# Mutating a nanobody against a BON domain-containing protein

The target is a BON domain-containing protein from Planctomycetota.

Target sequence: MTTASIDDIRPRAQAALASSPIYELRDLQVQDRSGVLLICGAVSSFYHKQLAQEVVRSVCKGIEVVNSIHVE

Starting nanobody, numbered sequentially along the chain: QVQLQESGGGLVQPGGSLRLSCAASGSIGNILYMGWYRQDPGKGRELVALIFSSGSIFYAGSVKGRFTISRDNAKNTVYLEMSSLKPEDTAVYYCNALVWTTDGILQLFWGQGTQVTVSS

Computed backbone of the complex, before any changes:
């Protein structure tokens, strides 16, 4: 179990998306907004929106994740 | 420091079944997700299935209903049960895993691949 702070976790969540084999996830951004991780950007489907959320959630435990990705 | 070893590939007739396995070993602190990608010659790798530590599962549309991913957490092993196999499923299948290593590094690892051939 990780006890890392959001300052440590945000860059790791960002890296997990940026290094993903799934190209649509690579340009998404993770922001720290007052102790909440915000996922921003655009993807082509709701499937990719949910997949990105699970990738970020897998990196963080006990930190709220808000999925602000637009489906275009 | 982390190795992924695939097994279970082979030659099978259309409509047949195979079970792939991928075992992770080495300096593993925590596996965040494991999954399978596949690659036709001359093409990029495409997602087949992912299983997250939360239990969440994602499938490619082309395999949903025919393939089942599962995980044995005690063995750090992921399985892909493939049924109703079609010639278009022919590919090299690669395991991957996002791993939090014992050294505190979050890193994505790949296996070397196992060939699946579906042919009459």

All structures and outcomes below come from prediction rather than measurement, and real binding may differ.

## 1. Asparagine 96 to leucine

The nanobody's Asn96, at the base of CDR3, only grazes the target's Pro21. With leucine in its place, the design scores far below the starting nanobody, which remains the baseline. No reliable binding pose emerges. So faint a contact does not explain the loss; the asparagine may help to shape the loop.

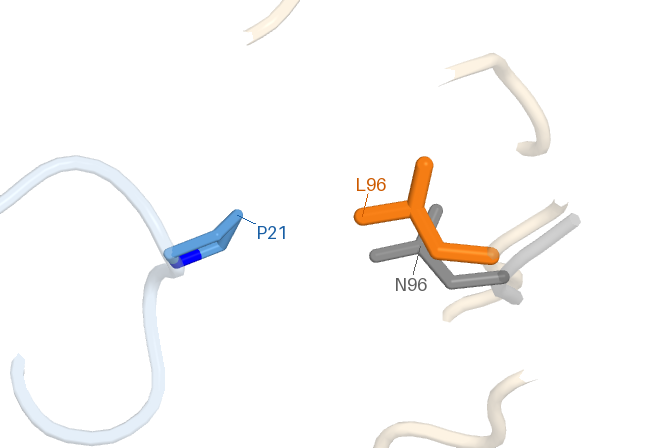
Asparagine 96 to leucine near Pro21, with the old side chain gray, the new one orange and the target's residues blue. Here and below, any dashes link polar atoms that lie close in one sampled model; the description keeps to bonds found in a majority of the models.

## 2. Leucine 32 to histidine

In CDR1, Leu32 rests against the target's helical residues Ser58 and Val59. The predicted effect of histidine is neutral, and the baseline keeps leucine. His32 preserves both contacts and adds a hydrogen bond to the backbone of Ser58. The new bond may merely repay the cost of taking a polar ring out of water.

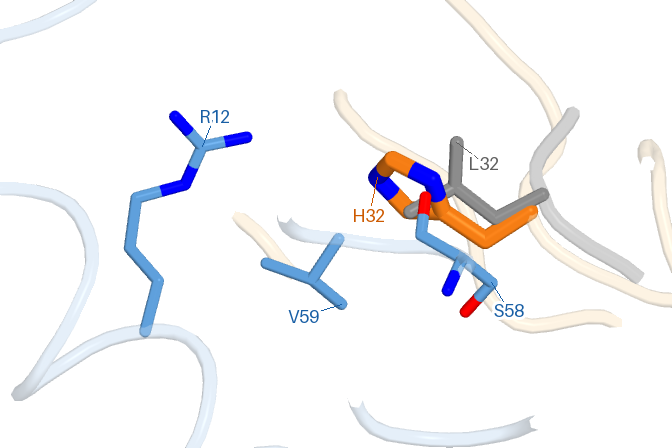
Leucine 32 to histidine, with the target's Arg12, Ser58 and Val59.

## 3. Leucine 32 to phenylalanine

The same leucine, lying on the target's Ser58 and Val59, now becomes phenylalanine. The predicted effect is strongly negative, so the mutation is dropped. The complex has no dependable pose, leaving the cause uncertain, but extra hydrophobic surface is apparently not enough to improve this position.

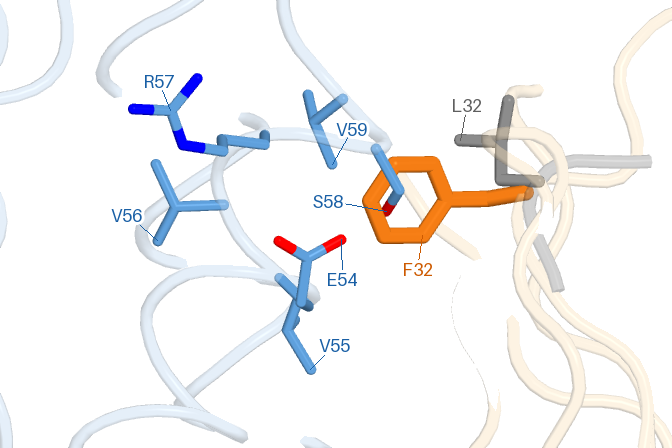
Leucine 32 to phenylalanine, laid onto the earlier pose beside target residues Glu54 to Val59.

## 4. Leucine 32 to glycine

Glycine removes the side chain that meets the target's Ser58 and Val59. This design scores above the baseline and replaces it. Gly32 just brushes Ser58, so the contacts do not account for the gain. Leucine may be an imperfect fit, or glycine may let CDR1 settle more comfortably.

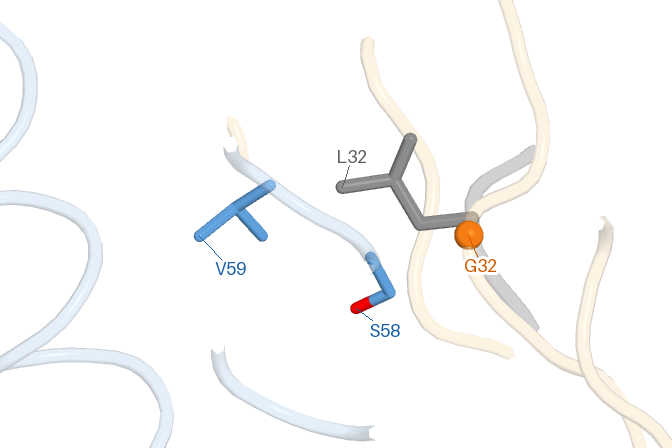
Leucine 32 to glycine, with the target's Ser58 and Val59.

## 5. Leucine 50 to serine

Leu50, in CDR2, lightly touches the target's Ile22 and Leu51. Serine sends the design far below the baseline and is not kept. No convincing pose is found. Although its contacts are slight, the leucine may fill a hydrophobic space that a small hydroxyl-bearing side chain serves poorly.

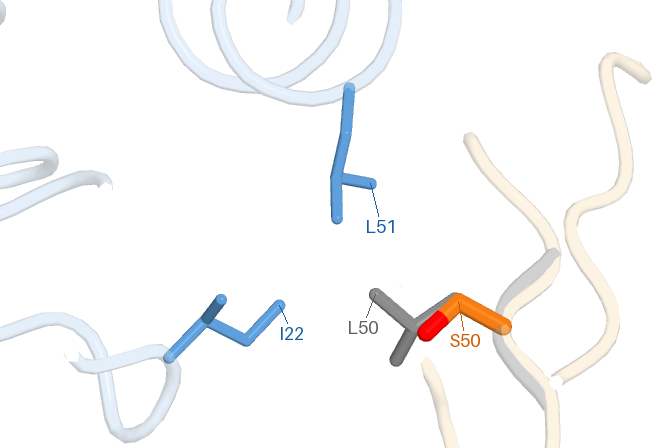
Leucine 50 to serine, laid onto the earlier pose near the target's Ile22 and Leu51.

## 6. Phenylalanine 52 to histidine

Phe52 of CDR2 lies across Leu51, Glu54 and Val55 on a target helix. For histidine, the predicted effect is sharply negative, and phenylalanine stays. The nanobody no longer docks with confidence. A smaller, polar ring is probably a poor partner for the leucine and valine.

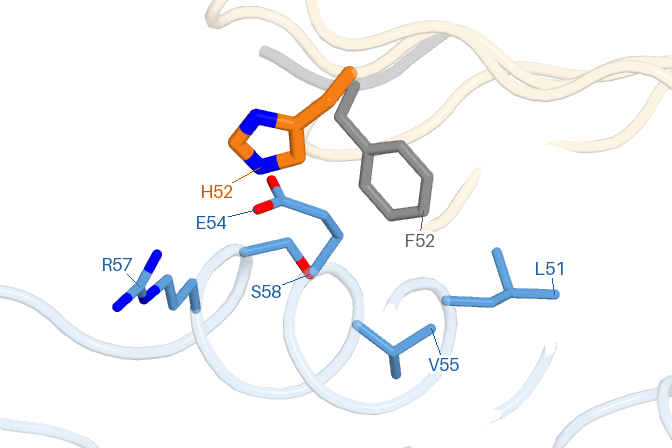
Phenylalanine 52 to histidine, laid onto the earlier pose with target residues including Leu51, Glu54 and Val55.

## 7. Phenylalanine 52 to tyrosine

Tyrosine adds a hydroxyl to the ring that covers the target's Leu51, Glu54 and Val55. The design scores far below the baseline and is set aside. Again the pose is unresolved. Both replacements bring polar atoms, which suggests that this spot needs an entirely nonpolar ring; the hydroxyl may also lack room.

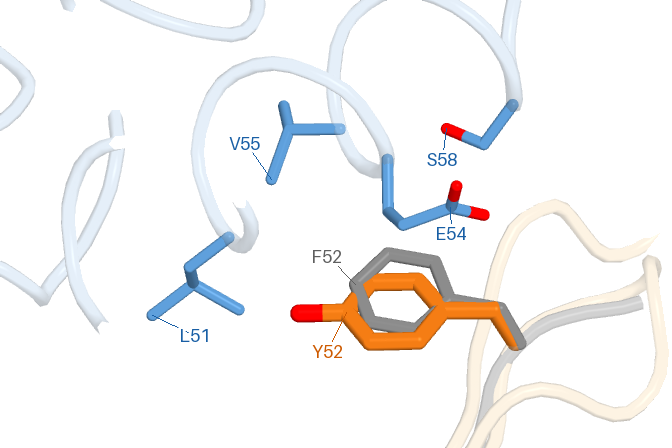
Tyrosine in place of phenylalanine 52, laid onto the earlier pose with the target's Leu51, Glu54, Val55 and Ser58.

## 8. Serine 54 to alanine

The nanobody's Ser54, in CDR2, forms a hydrogen bond with the target's Glu54. Alanine scores about level with the baseline, which retains serine. Ala54 makes no lasting contact, while the backbone of the nanobody's Gly104 gains a hydrogen bond to the target's Arg12. The serine's bond seems dispensable, although the new one could be masking a small loss.

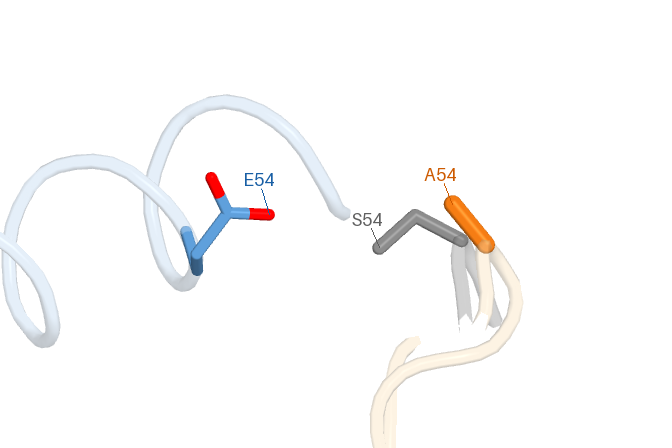
Serine 54 to alanine, beside the target's Glu54.

## 9. Leucine 50 to valine

Valine shortens the side chain that skims the target's Ile22 and Leu51. The predicted effect is negligible, and the baseline is unchanged. Val50 retains only a light touch on Leu51. Set beside the serine result, this suggests that hydrophobic character matters more here than reaching Ile22.

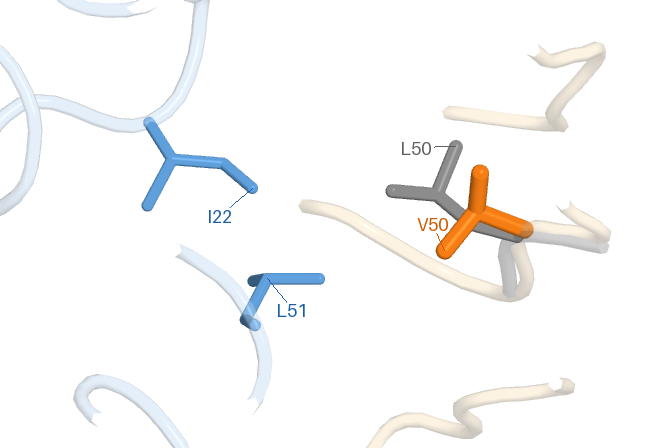
Leucine 50 to valine, with the target's Ile22 and Leu51.

## 10. Leucine 108 to glutamate

Leu108, in CDR3, sits against Pro21 in a target loop. With glutamate the predicted effect is negative, so leucine is retained. The nanobody takes a different pose, in which Glu108 has no steady partner. A proline ring offers nonpolar surface and no hydrogen-bond donor, which probably makes it a poor neighbor for a carboxylate.

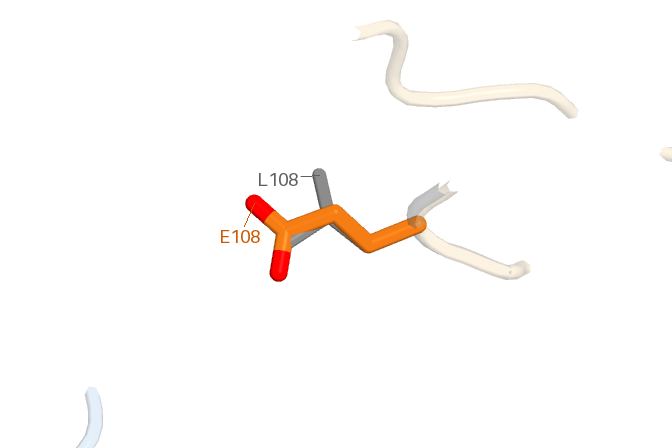
Leucine 108 to glutamate, with the old binder laid onto the new pose and no target residue close enough to draw.

## 11. Serine 56 to histidine

Ser56 of CDR2 both leans on the target's Glu54 and donates a hydrogen bond to it. Histidine leaves the prediction essentially unchanged and is not carried forward. The ring keeps the packing but loses the bond. Either that bond contributes little, or the larger side chain makes up for it.

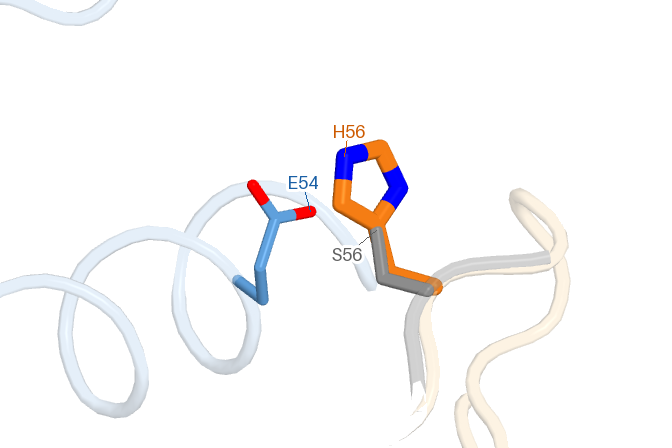
Serine 56 to histidine, beside the target's Glu54.

## 12. Tyrosine 33 to arginine

Tyr33, in CDR1, makes glancing contacts with the target's Pro21, Val55 and Ser58. The arginine design falls far below the baseline and is discarded. It yields no trustworthy pose. These neighbors offer nothing to balance a positive charge, and the lost ring may also have supported nearby nanobody side chains.

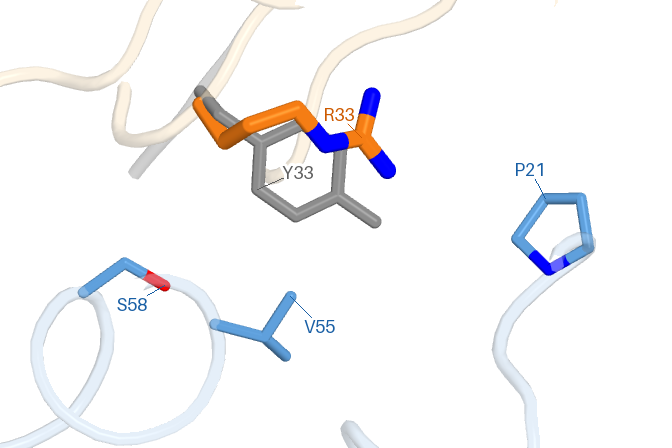
Tyrosine 33 to arginine, laid onto the earlier pose with the target's Pro21, Val55 and Ser58.

## 13. Phenylalanine 58 to glutamine

Phe58 of CDR2 nestles among the target's helical residues Tyr47, Gln50, Leu51 and Glu54. Glutamine has a strongly negative predicted effect, and the baseline stands. The nanobody moves to another pose, where Gln58 hydrogen-bonds to the target's Asp8. A flexible amide probably cannot replace the broad ring that helps hold the original arrangement.

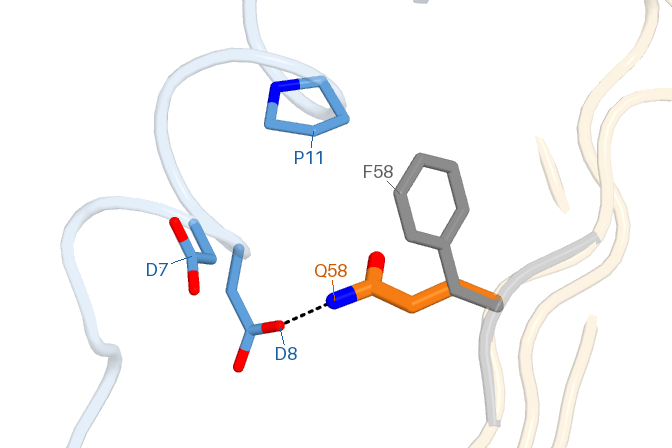
Phenylalanine 58 to glutamine, with the old binder laid onto the new pose near the target's Asp7, Asp8 and Pro11.

## 14. Phenylalanine 58 to histidine

Histidine offers a different ring in place of the one touching the target's Tyr47, Gln50, Leu51 and Glu54. The design scores far below the baseline, so Phe58 stays. No pose is predicted with confidence. Together with the glutamine result, this implies a need for hydrophobic bulk that flatness alone does not meet.

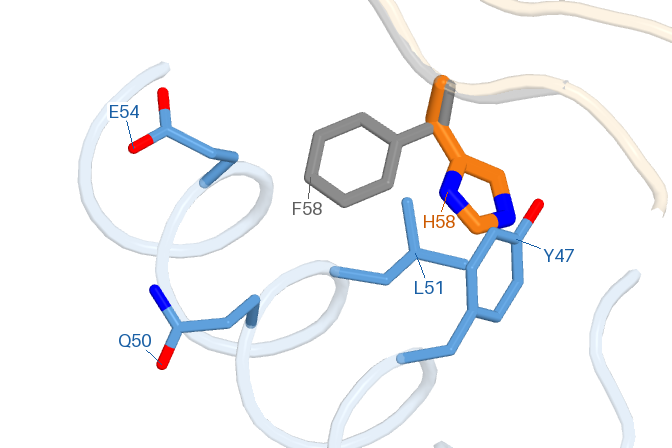
Phenylalanine 58 to histidine, laid onto the earlier pose with the target's Tyr47, Gln50, Leu51 and Glu54.

## 15. Leucine 98 to tryptophan

In CDR3, Leu98 is in marginal contact with the target's Ala16, Ser58 and Val59. The predicted effect of tryptophan is heavily negative, and the mutation is rejected. The docking becomes uncertain. The double ring may be too large for this space, since light contact need not mean spare room.

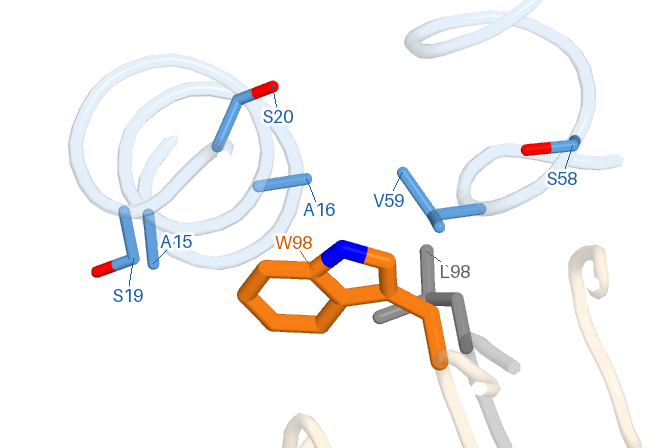
Leucine 98 to tryptophan, with target residues including Ala16, Ser58 and Val59.

## 16. Serine 54 to glutamate

The nanobody's Ser54, a hydrogen-bond partner of the target's Glu54, now becomes a glutamate itself. This design lands far below the baseline and goes no further. It has no well-defined pose. Because alanine is tolerated, the missing bond is an unlikely cause; repulsion between two carboxylates, perhaps with crowding, fits better.

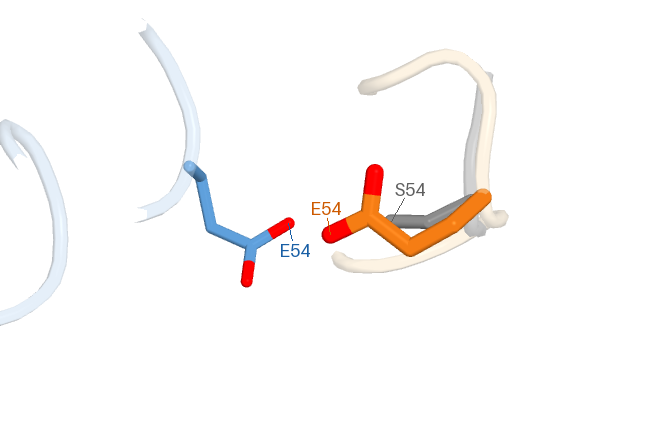
Serine 54 to glutamate, laid onto the earlier pose beside the target's Glu54.

## 17. Glycine 32 to tyrosine

The baseline's Gly32, which scarcely reaches the target's Ser58, is changed to tyrosine. The predicted effect is positive, and this design becomes the baseline. Tyr32 packs against the target's Arg12, Ser58 and Val59 and hydrogen-bonds to Arg12. In CDR3, Leu98 now presses on the target's Ala16, and Leu106 trades Val59 for Ala15 and Ala16.

Size alone cannot explain this position, since glycine and tyrosine both help while phenylalanine does badly. A plausible reading is that a ring here needs a polar anchor, as histidine finds at Ser58 and tyrosine at Arg12.

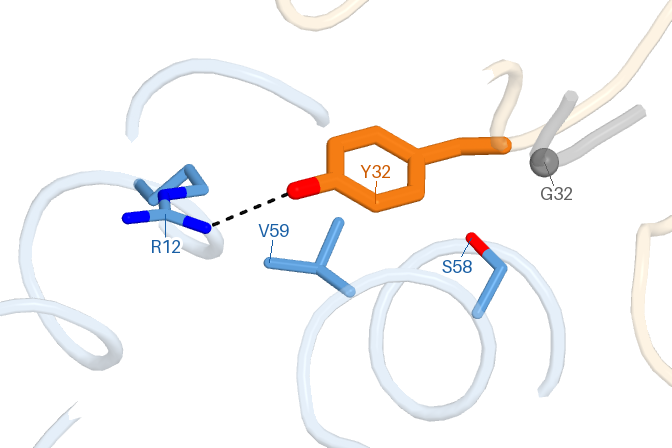
Glycine 32 to tyrosine, with the target's Arg12, Ser58 and Val59.

## 18. Asparagine 30 to glutamate

Asn30, in CDR1, has no consistent contact with the target. With glutamate, the design scores above the baseline and takes its place. Glu30 forms a salt bridge with Lys61 in a target loop. The added length and negative charge probably let a previously idle position engage the lysine.

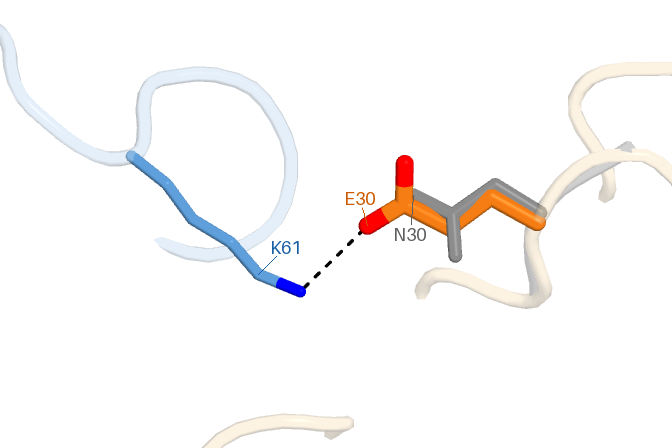
Asparagine 30 to glutamate, with the target's Lys61.

## 19. Glutamate 30 to leucine

Leucine replaces the glutamate that pairs with the target's Lys61. The predicted effect is strongly negative, so Glu30 remains. The pose can no longer be placed reliably. Leucine cannot form the salt bridge, but asparagine supports a pose without one, so a hydrophobic side chain may be unfavorable here in its own right.

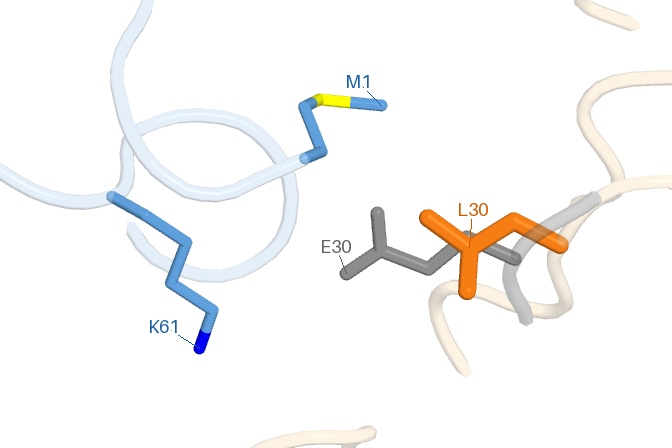
Glutamate 30 to leucine, with the target's Met1 and Lys61.

## What the target wants from a binder

The best design is design 18, which carries asparagine 30 to glutamate and leucine 32 to tyrosine, the latter by way of glycine. It scores far above the starting nanobody, and its interface is predicted with confidence.

Final sequence: QVQLQESGGGLVQPGGSLRLSCAASGSIGEIYYMGWYRQDPGKGRELVALIFSSGSIFYAGSVKGRFTISRDNAKNTVYLEMSSLKPEDTAVYYCNALVWTTDGILQLFWGQGTQVTVSS

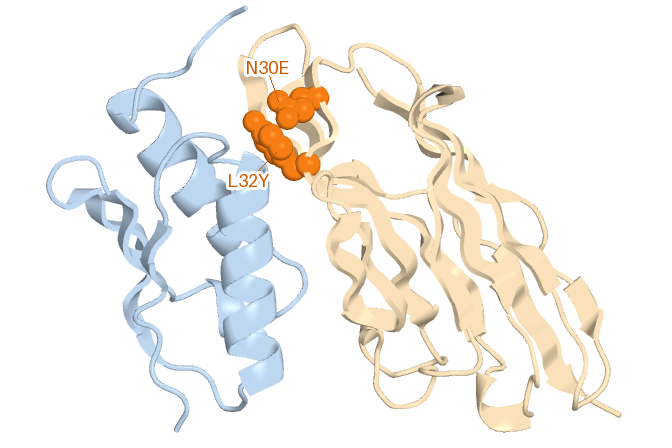
The final complex, with the target pale blue, the binder pale orange and the side chains that differ from the start as orange spheres.

The predictions favor nonpolar rings at nanobody positions 52 and 58, covering the target helix around Leu51. They also favor a hydrophobic residue at 50, leucine at 108 against the target's Pro21, and leucine over tryptophan at 98, beside the target's Ala16. Among polar contacts, they reward tyrosine at 32 reaching Arg12 and glutamate at 30 facing Lys61.

Several untested nanobody residues complete the modelled interface. Tyr37 and Trp110 meet the target's Pro21, Leu47 and the backbone of Tyr59 meet its Tyr47, Trp100 and Leu106 lie against its Arg12, and Ser53 hydrogen-bonds to its Lys61.

Nanobody positions 54 and 56 appear more forgiving, accepting alanine and histidine respectively. The predictions argue against an acidic residue at 54, polar replacements at 50, 52, 58 or 108, leucine at 30 and phenylalanine at 32. They also favor keeping Tyr33 and Asn96, which hardly touch the target yet are costly to replace with the residues tried.